# Nanobody recognition of 4-oxalocrotonate tautomerase

The target was 4-oxalocrotonate tautomerase from Planctomyces sp. SH-PL62.

Target sequence: MPMYTIVIQSGSVDETAKASLAAEITALHVELSAVPKDWVHVVFQEYAPGSGFNAGEAGPLVALTAAIRSGRSADYKHRLLTSLWTLVKGATGALDEQIVVGLQEVGPGQAMEMGRVMPEVDSNVS

Starting nanobody, numbered sequentially along the chain: QVQLQESGGGLVQAGGSLRLSCAASGRTFSILAMGWFRKAPGKEREFVAAIFWYSGSTYYADSVKGRFAFSRDNAKNTVYLQMNSLKPEDTAVYYCVASGNLKIKGMRESDADYWGQGTQVTVSS

Predicted complex (target, then binder):
Amino acid sequence: MPMYTIVIQSGSVDETAKASLAAEITALHVELSAVPKDWVHVVFQEYAPGSGFNAGEAGPLVALTAAIRSGRSADYKHRLLTSLWTLVKGATGALDEQIVVGLQEVGPGQAMEMGRVMPEVDSNVS
Amino acid sequence: QVQLQESGGGLVQAGGSLRLSCAASGRTFSILAMGWFRKAPGKEREFVAAIFWYSGSTYYADSVKGRFAFSRDNAKNTVYLQMNSLKPEDTAVYYCVASGNLKIKGMRESDADYWGQGTQVTVSS
């Protein structure tokens, strides 16, 4: 972990934009969290046109969920959210009302990676 | 809001090298890429190179691949364009640019939100 899931309308971004966004998210996360790069996962989940709704009306949207380990400060989470918002907007060109970025915290003992059950984040990580 | 200042231009013989620098200042929080464009006499501005803000991934125009190397300092305040094996056709005014857009094939002129004043590079035969 972290695990980034990006739900987006099929055809709204091309392969180049997906690759660029994934690389920028990975580098951003490493910079803010000081975790190894190989812990960062990014996946795109595309939905068909007509399956996205904003304010009850059909239209495109992009929703990014970052699953992160619990234990980060409020300042860290704010910096991550605002940086992810900027990246998603810059990669997609989506309107503010079409973007959702959220964090999902995972408690100690609730994630397994590289064959190990993972603890809470280290207290000396900013 | 963002100010870009180029330096390092000048006169060089064909086959020689120059390093351009661009210092960025001001409100940089919306910048996702930096790049270089160039304008030769009688030609349109053309994309030269781009570097992405977080990853440092670089992209080059075909005409400069293998000869130019784009990099940045650790603080991301300054970017550099190392220009090797220079040719007379590289003669141009080089502009540093910054963008809030993510492009792999290089940014179009319209994707660049901020422009430097330009620095002259002249390659003599």

All structures and outcomes described here came from a model's predictions, and none from an experiment.

## CDR2 and CDR3 around target E24

The first mutant, S55T/I104V, ranked far lower than its parent, the starting nanobody. S55 in CDR2 had rested against target A23 and hydrogen-bonded to target E24 through both backbone and side chain, whereas I104 in CDR3 had no steady contact. The mutant could not be placed reliably on the target. Threonine's extra methyl may have crowded the hydroxyl's position, though the two replacements were not separated.

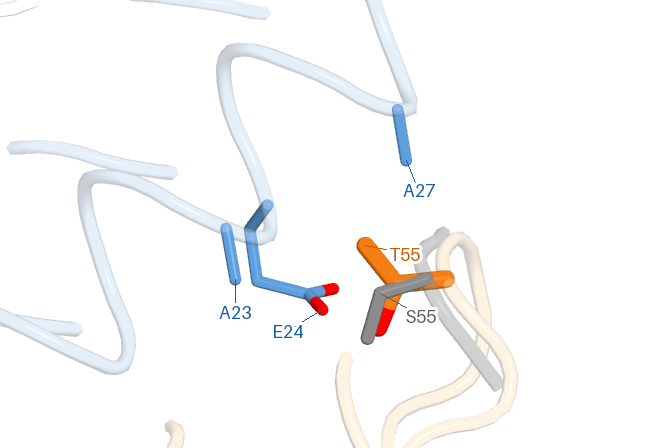
S55T overlaid on the parent's pose near target A23, E24 and A27, with the old side chain gray, the new one orange and target residues blue. Dashes in these pictures mark polar contacts in a single prediction; some don't hold up in repeat predictions, and the text doesn't count them.

With L102I, predicted binding was greatly reduced. The CDR3 leucine had packed against target E24 and A91, but the isoleucine mutant had no dependable binding mode. Isoleucine is just as large and hydrophobic but branches nearer the backbone, which suggested that shape mattered here.

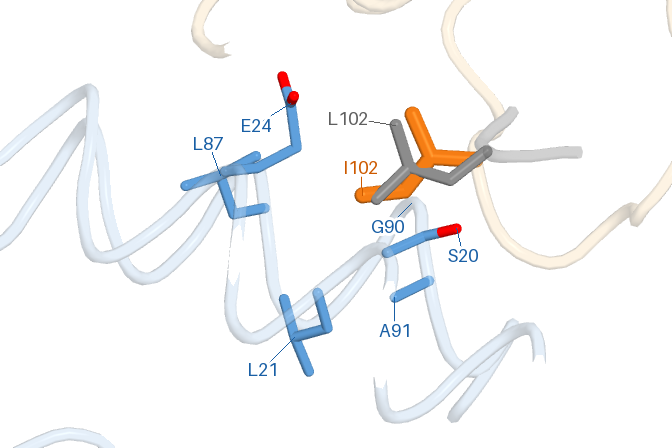
L102I among target S20, L21, E24, L87, G90 and A91.

F52G was far inferior by the score. The CDR2 phenylalanine had lain against target S20 and E24, and without it the model settled on no clear arrangement. Glycine presumably gave up that packing and loosened the loop. The starting nanobody remained the parent.

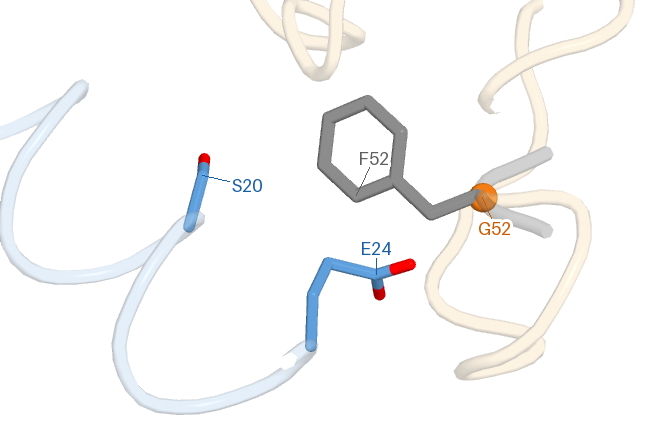
F52G overlaid on the parent's pose beside target S20 and E24.

## The CDR1 edge and the central side chains

F29N ranked higher and became the parent. This CDR1 position only grazed target T86, before and after, so its own contacts did not explain the gain. Elsewhere, binder L102 now also packed against target L21, perhaps reflecting a small change in how the loops sat.

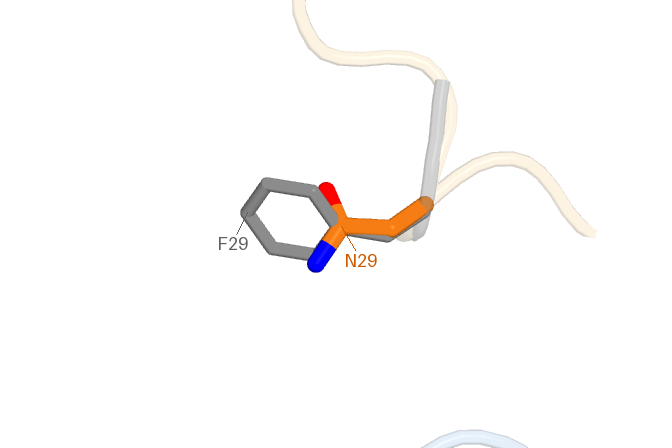
F29N, with no target residue near enough to be drawn.

Y54M/Y59F was much less likely to bind, by the model, and was discarded. In CDR2, Y54 had covered target E24, A27, L28 and L87 while its backbone hydrogen-bonded to E24; Y59 had merely brushed target S20. The mutant's placement was uncertain. Flexible methionine may have been a poor substitute for a broad ring on this helical surface, although Y59F could have contributed.

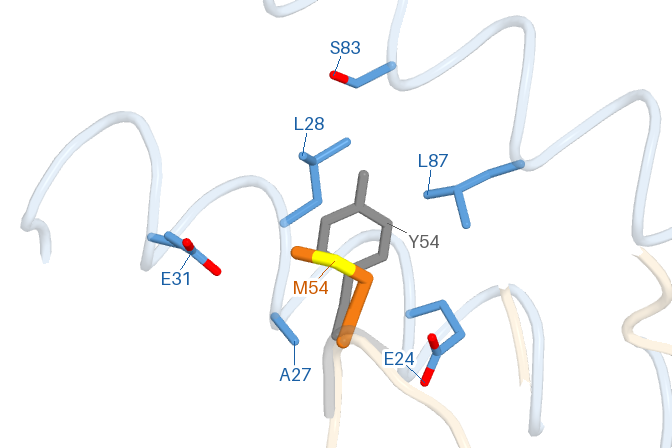
Y54M near target E24, A27, L28, E31, S83 and L87.

L102D was expected to hurt severely. The parent's leucine packed against target L21, E24 and A91 and shared a backbone hydrogen bond with target G90. With aspartate, no convincing complex emerged. A carboxylate would be costly to bury among these nonpolar groups and could be repelled by E24.

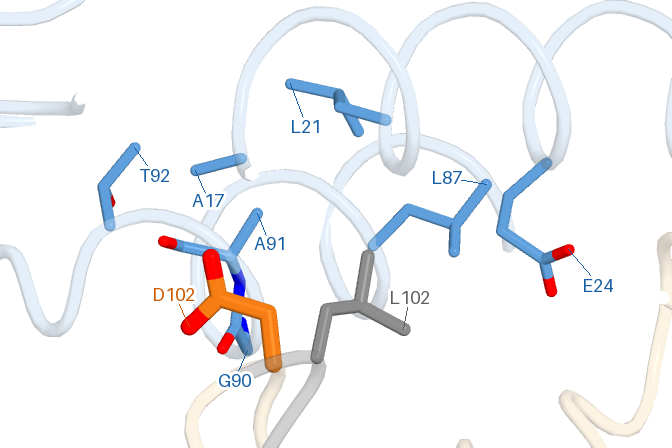
L102D overlaid on the parent's pose near target L21, E24, L87, G90 and A91.

Predicted binding also fell sharply with S55G, leaving the parent unchanged. Glycine removed the hydroxyl that had bonded to target E24 and the side chain that had touched target A23, and the nanobody's position became ill-defined. This lone replacement showed that serine mattered to the prediction, probably by helping the backbone hold the glutamate's carboxylate.

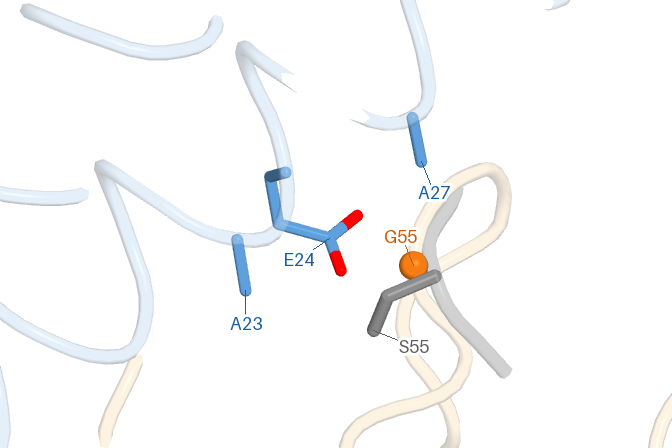
S55G beside target A23, E24 and A27.

## CDR2 and the patch around target G90

F52L/W53R was superior by the score, and both replacements were carried forward. L52 still packed against target E24, though it lost phenylalanine's contact with target S20. R53 kept the backbone hydrogen bond that tryptophan had made to E24. Position 52 thus did not require a ring. Arginine's positive charge might suit this acidic neighborhood, but no salt bridge appeared, and neither replacement could be credited alone.

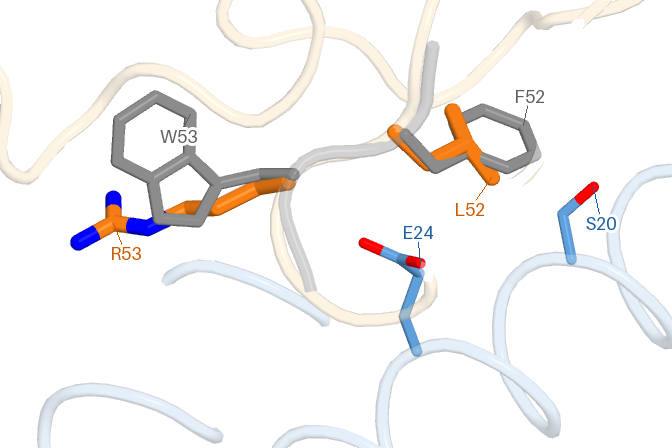
F52L and W53R near target S20 and E24.

G56L/L102Y ranked lower and was not kept. Position 56 in CDR2 stayed in marginal contact with target E24. Y102 preserved leucine's packing against target L21, E24, G90 and A91, reached target S20 and hydrogen-bonded to the backbone of L21, but lost the backbone bond to G90. More contacts did not mean a better prediction. The ring may have displaced CDR3, or losing glycine may have strained CDR2.

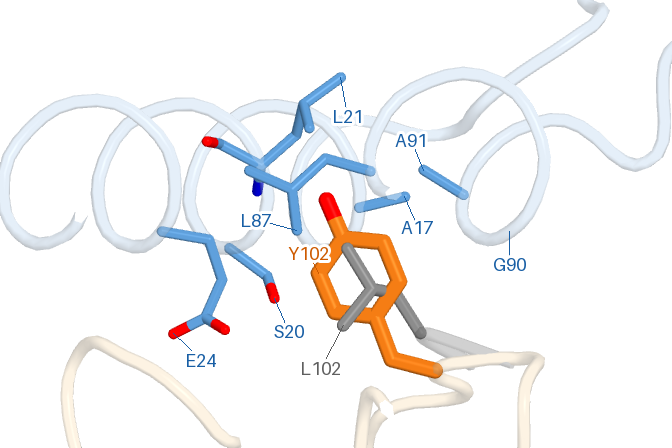
L102Y among target S20, L21, E24, L87, G90 and A91.

For L32Y/L102Q, predicted binding was heavily reduced. L32 in CDR1 had packed against target T86, L87 and G90, next to the surface occupied by binder L102. With both leucines replaced, the model found no trustworthy fit. Tyrosine's bulk, glutamine's polarity or both may have disrupted this largely nonpolar patch.

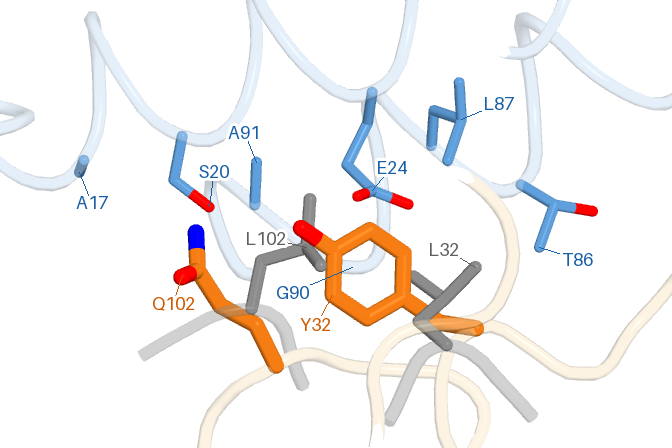
L102Q and L32Y near target S20, E24, T86, L87, G90 and A91.

S55V/Y59L proved far inferior by the score. V55 packed against target A23 and E24 and retained the backbone hydrogen bond to E24, but had no hydroxyl to form the second bond. L59 lost tyrosine's faint contact with target S20. Together with the threonine and glycine mutants, this suggested that position 55 needed both a hydroxyl and a small, unbranched shape.

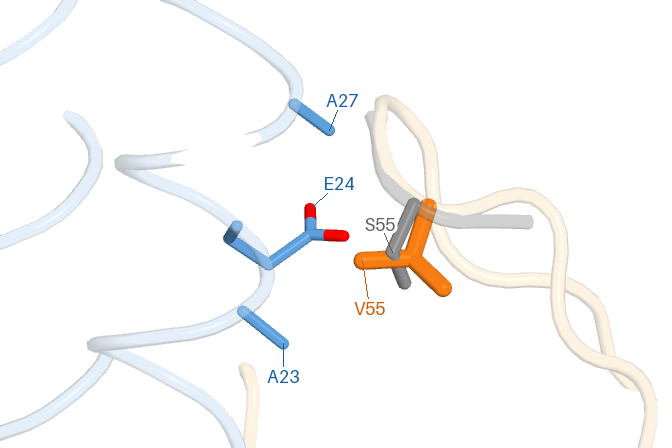
S55V beside target A23, E24 and A27.

R53N/Y54V likewise ranked much lower, so the F52L/W53R mutant remained the parent. Both original residues had bonded to target E24 through their backbones, and the mutant yielded no reliable complex. Asparagine and valine could in principle make the same bonds, but valine offers far less surface to target A27, L28 and L87. That loss was a plausible cause, though not an isolated one.

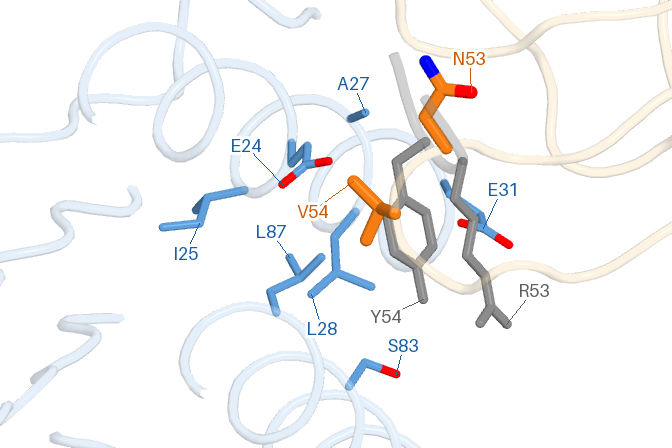
Y54V and R53N near target E24, A27, L28, E31 and L87.

## The CDR3 rim and positions 54 and 102

Y59S/G100N improved predicted binding and became the parent. S59 had no lasting target contact, and N100 in CDR3 only skimmed target G90, as glycine had. Meanwhile, binder L102 gained packing against target S20 and lost its backbone bond to G90, which was evidently dispensable. The benefit may have come indirectly through loop positioning, and could not be assigned to either replacement.

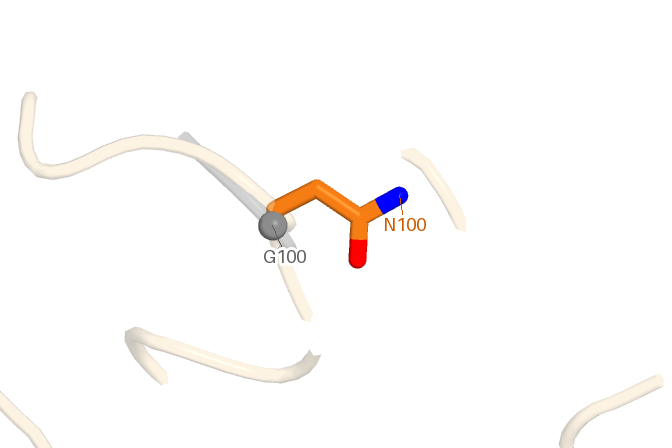
G100N, with no target residue close enough to be shown.

By the model, Y54S/L102M was far less likely to bind. It changed two central side chains: the tyrosine spanning target E24, A27, L28 and L87, and the leucine lying against target S20, L21, E24 and A91. No well-defined complex resulted. Serine probably left too much surface uncovered, and methionine, though hydrophobic, may not have reproduced leucine's shape.

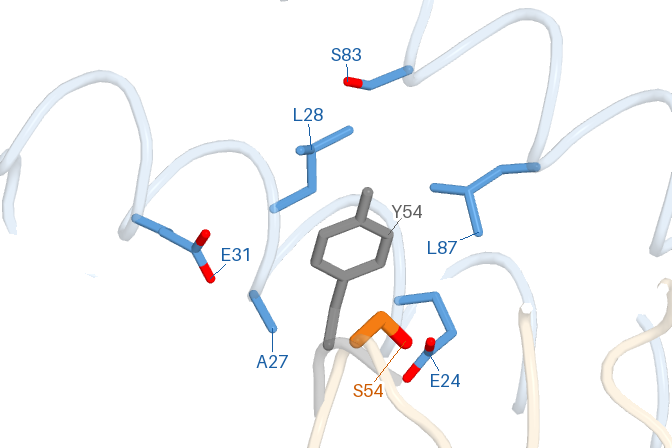
Y54S overlaid on the parent's pose near target E24, A27, L28 and L87.

N100Q left predicted binding essentially unchanged, and the parent kept its asparagine. Either amide made only glancing contact with target G90, consistent with a rim position that had room for an extra methylene.

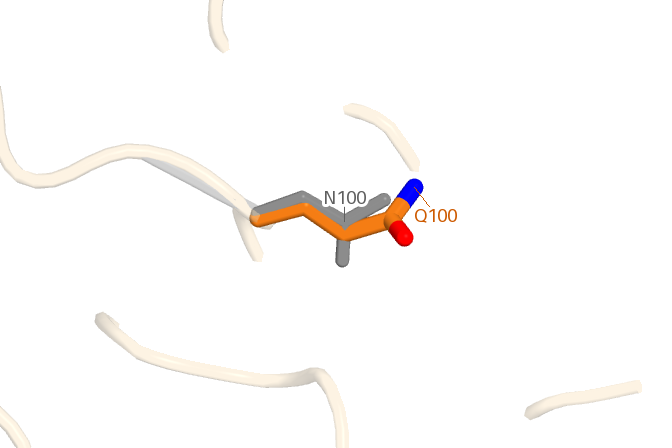
N100Q, with no target residue within drawing range.

Y54I was expected to hurt greatly. Isoleucine still packed against target A27, L28 and L87 and kept the backbone hydrogen bond to target E24. However, it no longer packed against E24, and binder R53 lost its own backbone bond to that residue. Hydrophobicity alone was therefore insufficient. The tyrosine ring appeared to cover the glutamate and help align the neighboring backbone.

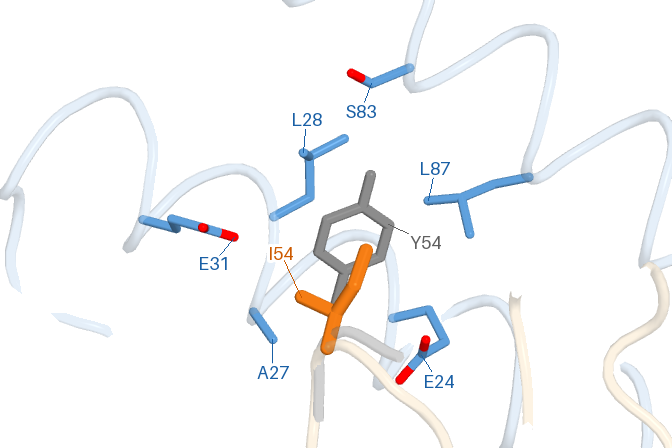
Y54I near target E24, A27, L28, E31, S83 and L87.

N101S/L102R ranked far below the parent. N101 in CDR3 had been at the fringe of target G90, while L102 had packed against target S20, L21, E24 and A91. The mutant's orientation could not be established. Although arginine might pair with E24, its long, charged side chain probably fitted the leucine's site poorly; an effect of N101S could not be excluded.

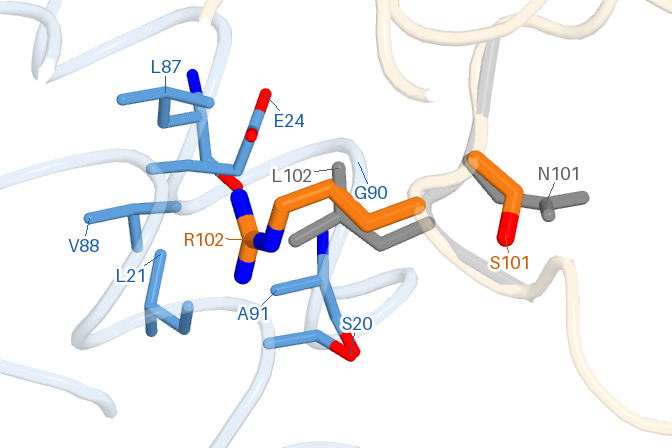
L102R and N101S overlaid on the parent's pose near target S20, L21, E24, L87, G90 and A91.

## The interface as a whole

The best design carried F29N/F52L/W53R/Y59S/G100N. It ranked far higher than the starting nanobody, and its interface was predicted with confidence.

Final sequence: QVQLQESGGGLVQAGGSLRLSCAASGRTNSILAMGWFRKAPGKEREFVAAILRYSGSTSYADSVKGRFAFSRDNAKNTVYLQMNSLKPEDTAVYYCVASNNLKIKGMRESDADYWGQGTQVTVSS

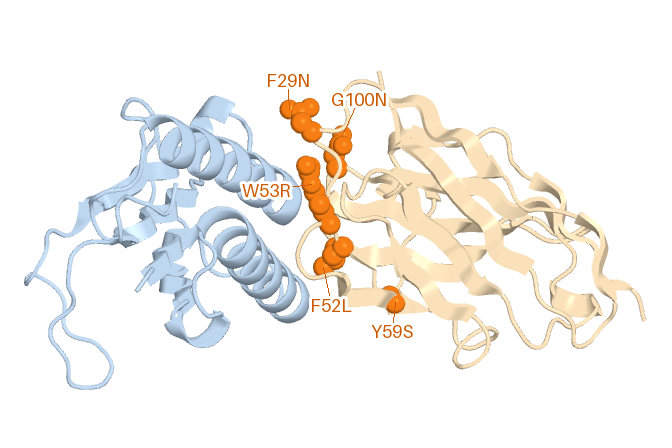
The whole final complex, with the target pale blue, the binder pale orange and side chains that differ from the start as orange spheres.

The predictions favored a binder organized around target E24 and the nonpolar helical surface beside it. The backbones of binder R53, Y54 and S55 hydrogen-bonded to this glutamate, with the small serine adding a side-chain bond. Position 54 favored tyrosine's broad ring, reaching across to target A27, L28 and L87. Position 102 favored leucine against target S20, L21, E24 and A91, and position 52 accepted leucine or phenylalanine but not glycine.

Binder L32 packed against target T86, L87 and G90, and framework K76 formed a salt bridge with target E31. Both persisted in the final design, although L32 was never replaced alone and K76 was never varied.

The predictions argued against losing the ring at 54, removing the hydroxyl or adding a branch at 55, and introducing charge or a different shape at 102, even with a similar residue such as isoleucine. They favored preserving that core and exploring around it, at positions 29, 52, 53, 59 and 100, where the retained replacements were mostly polar and made no new direct contacts.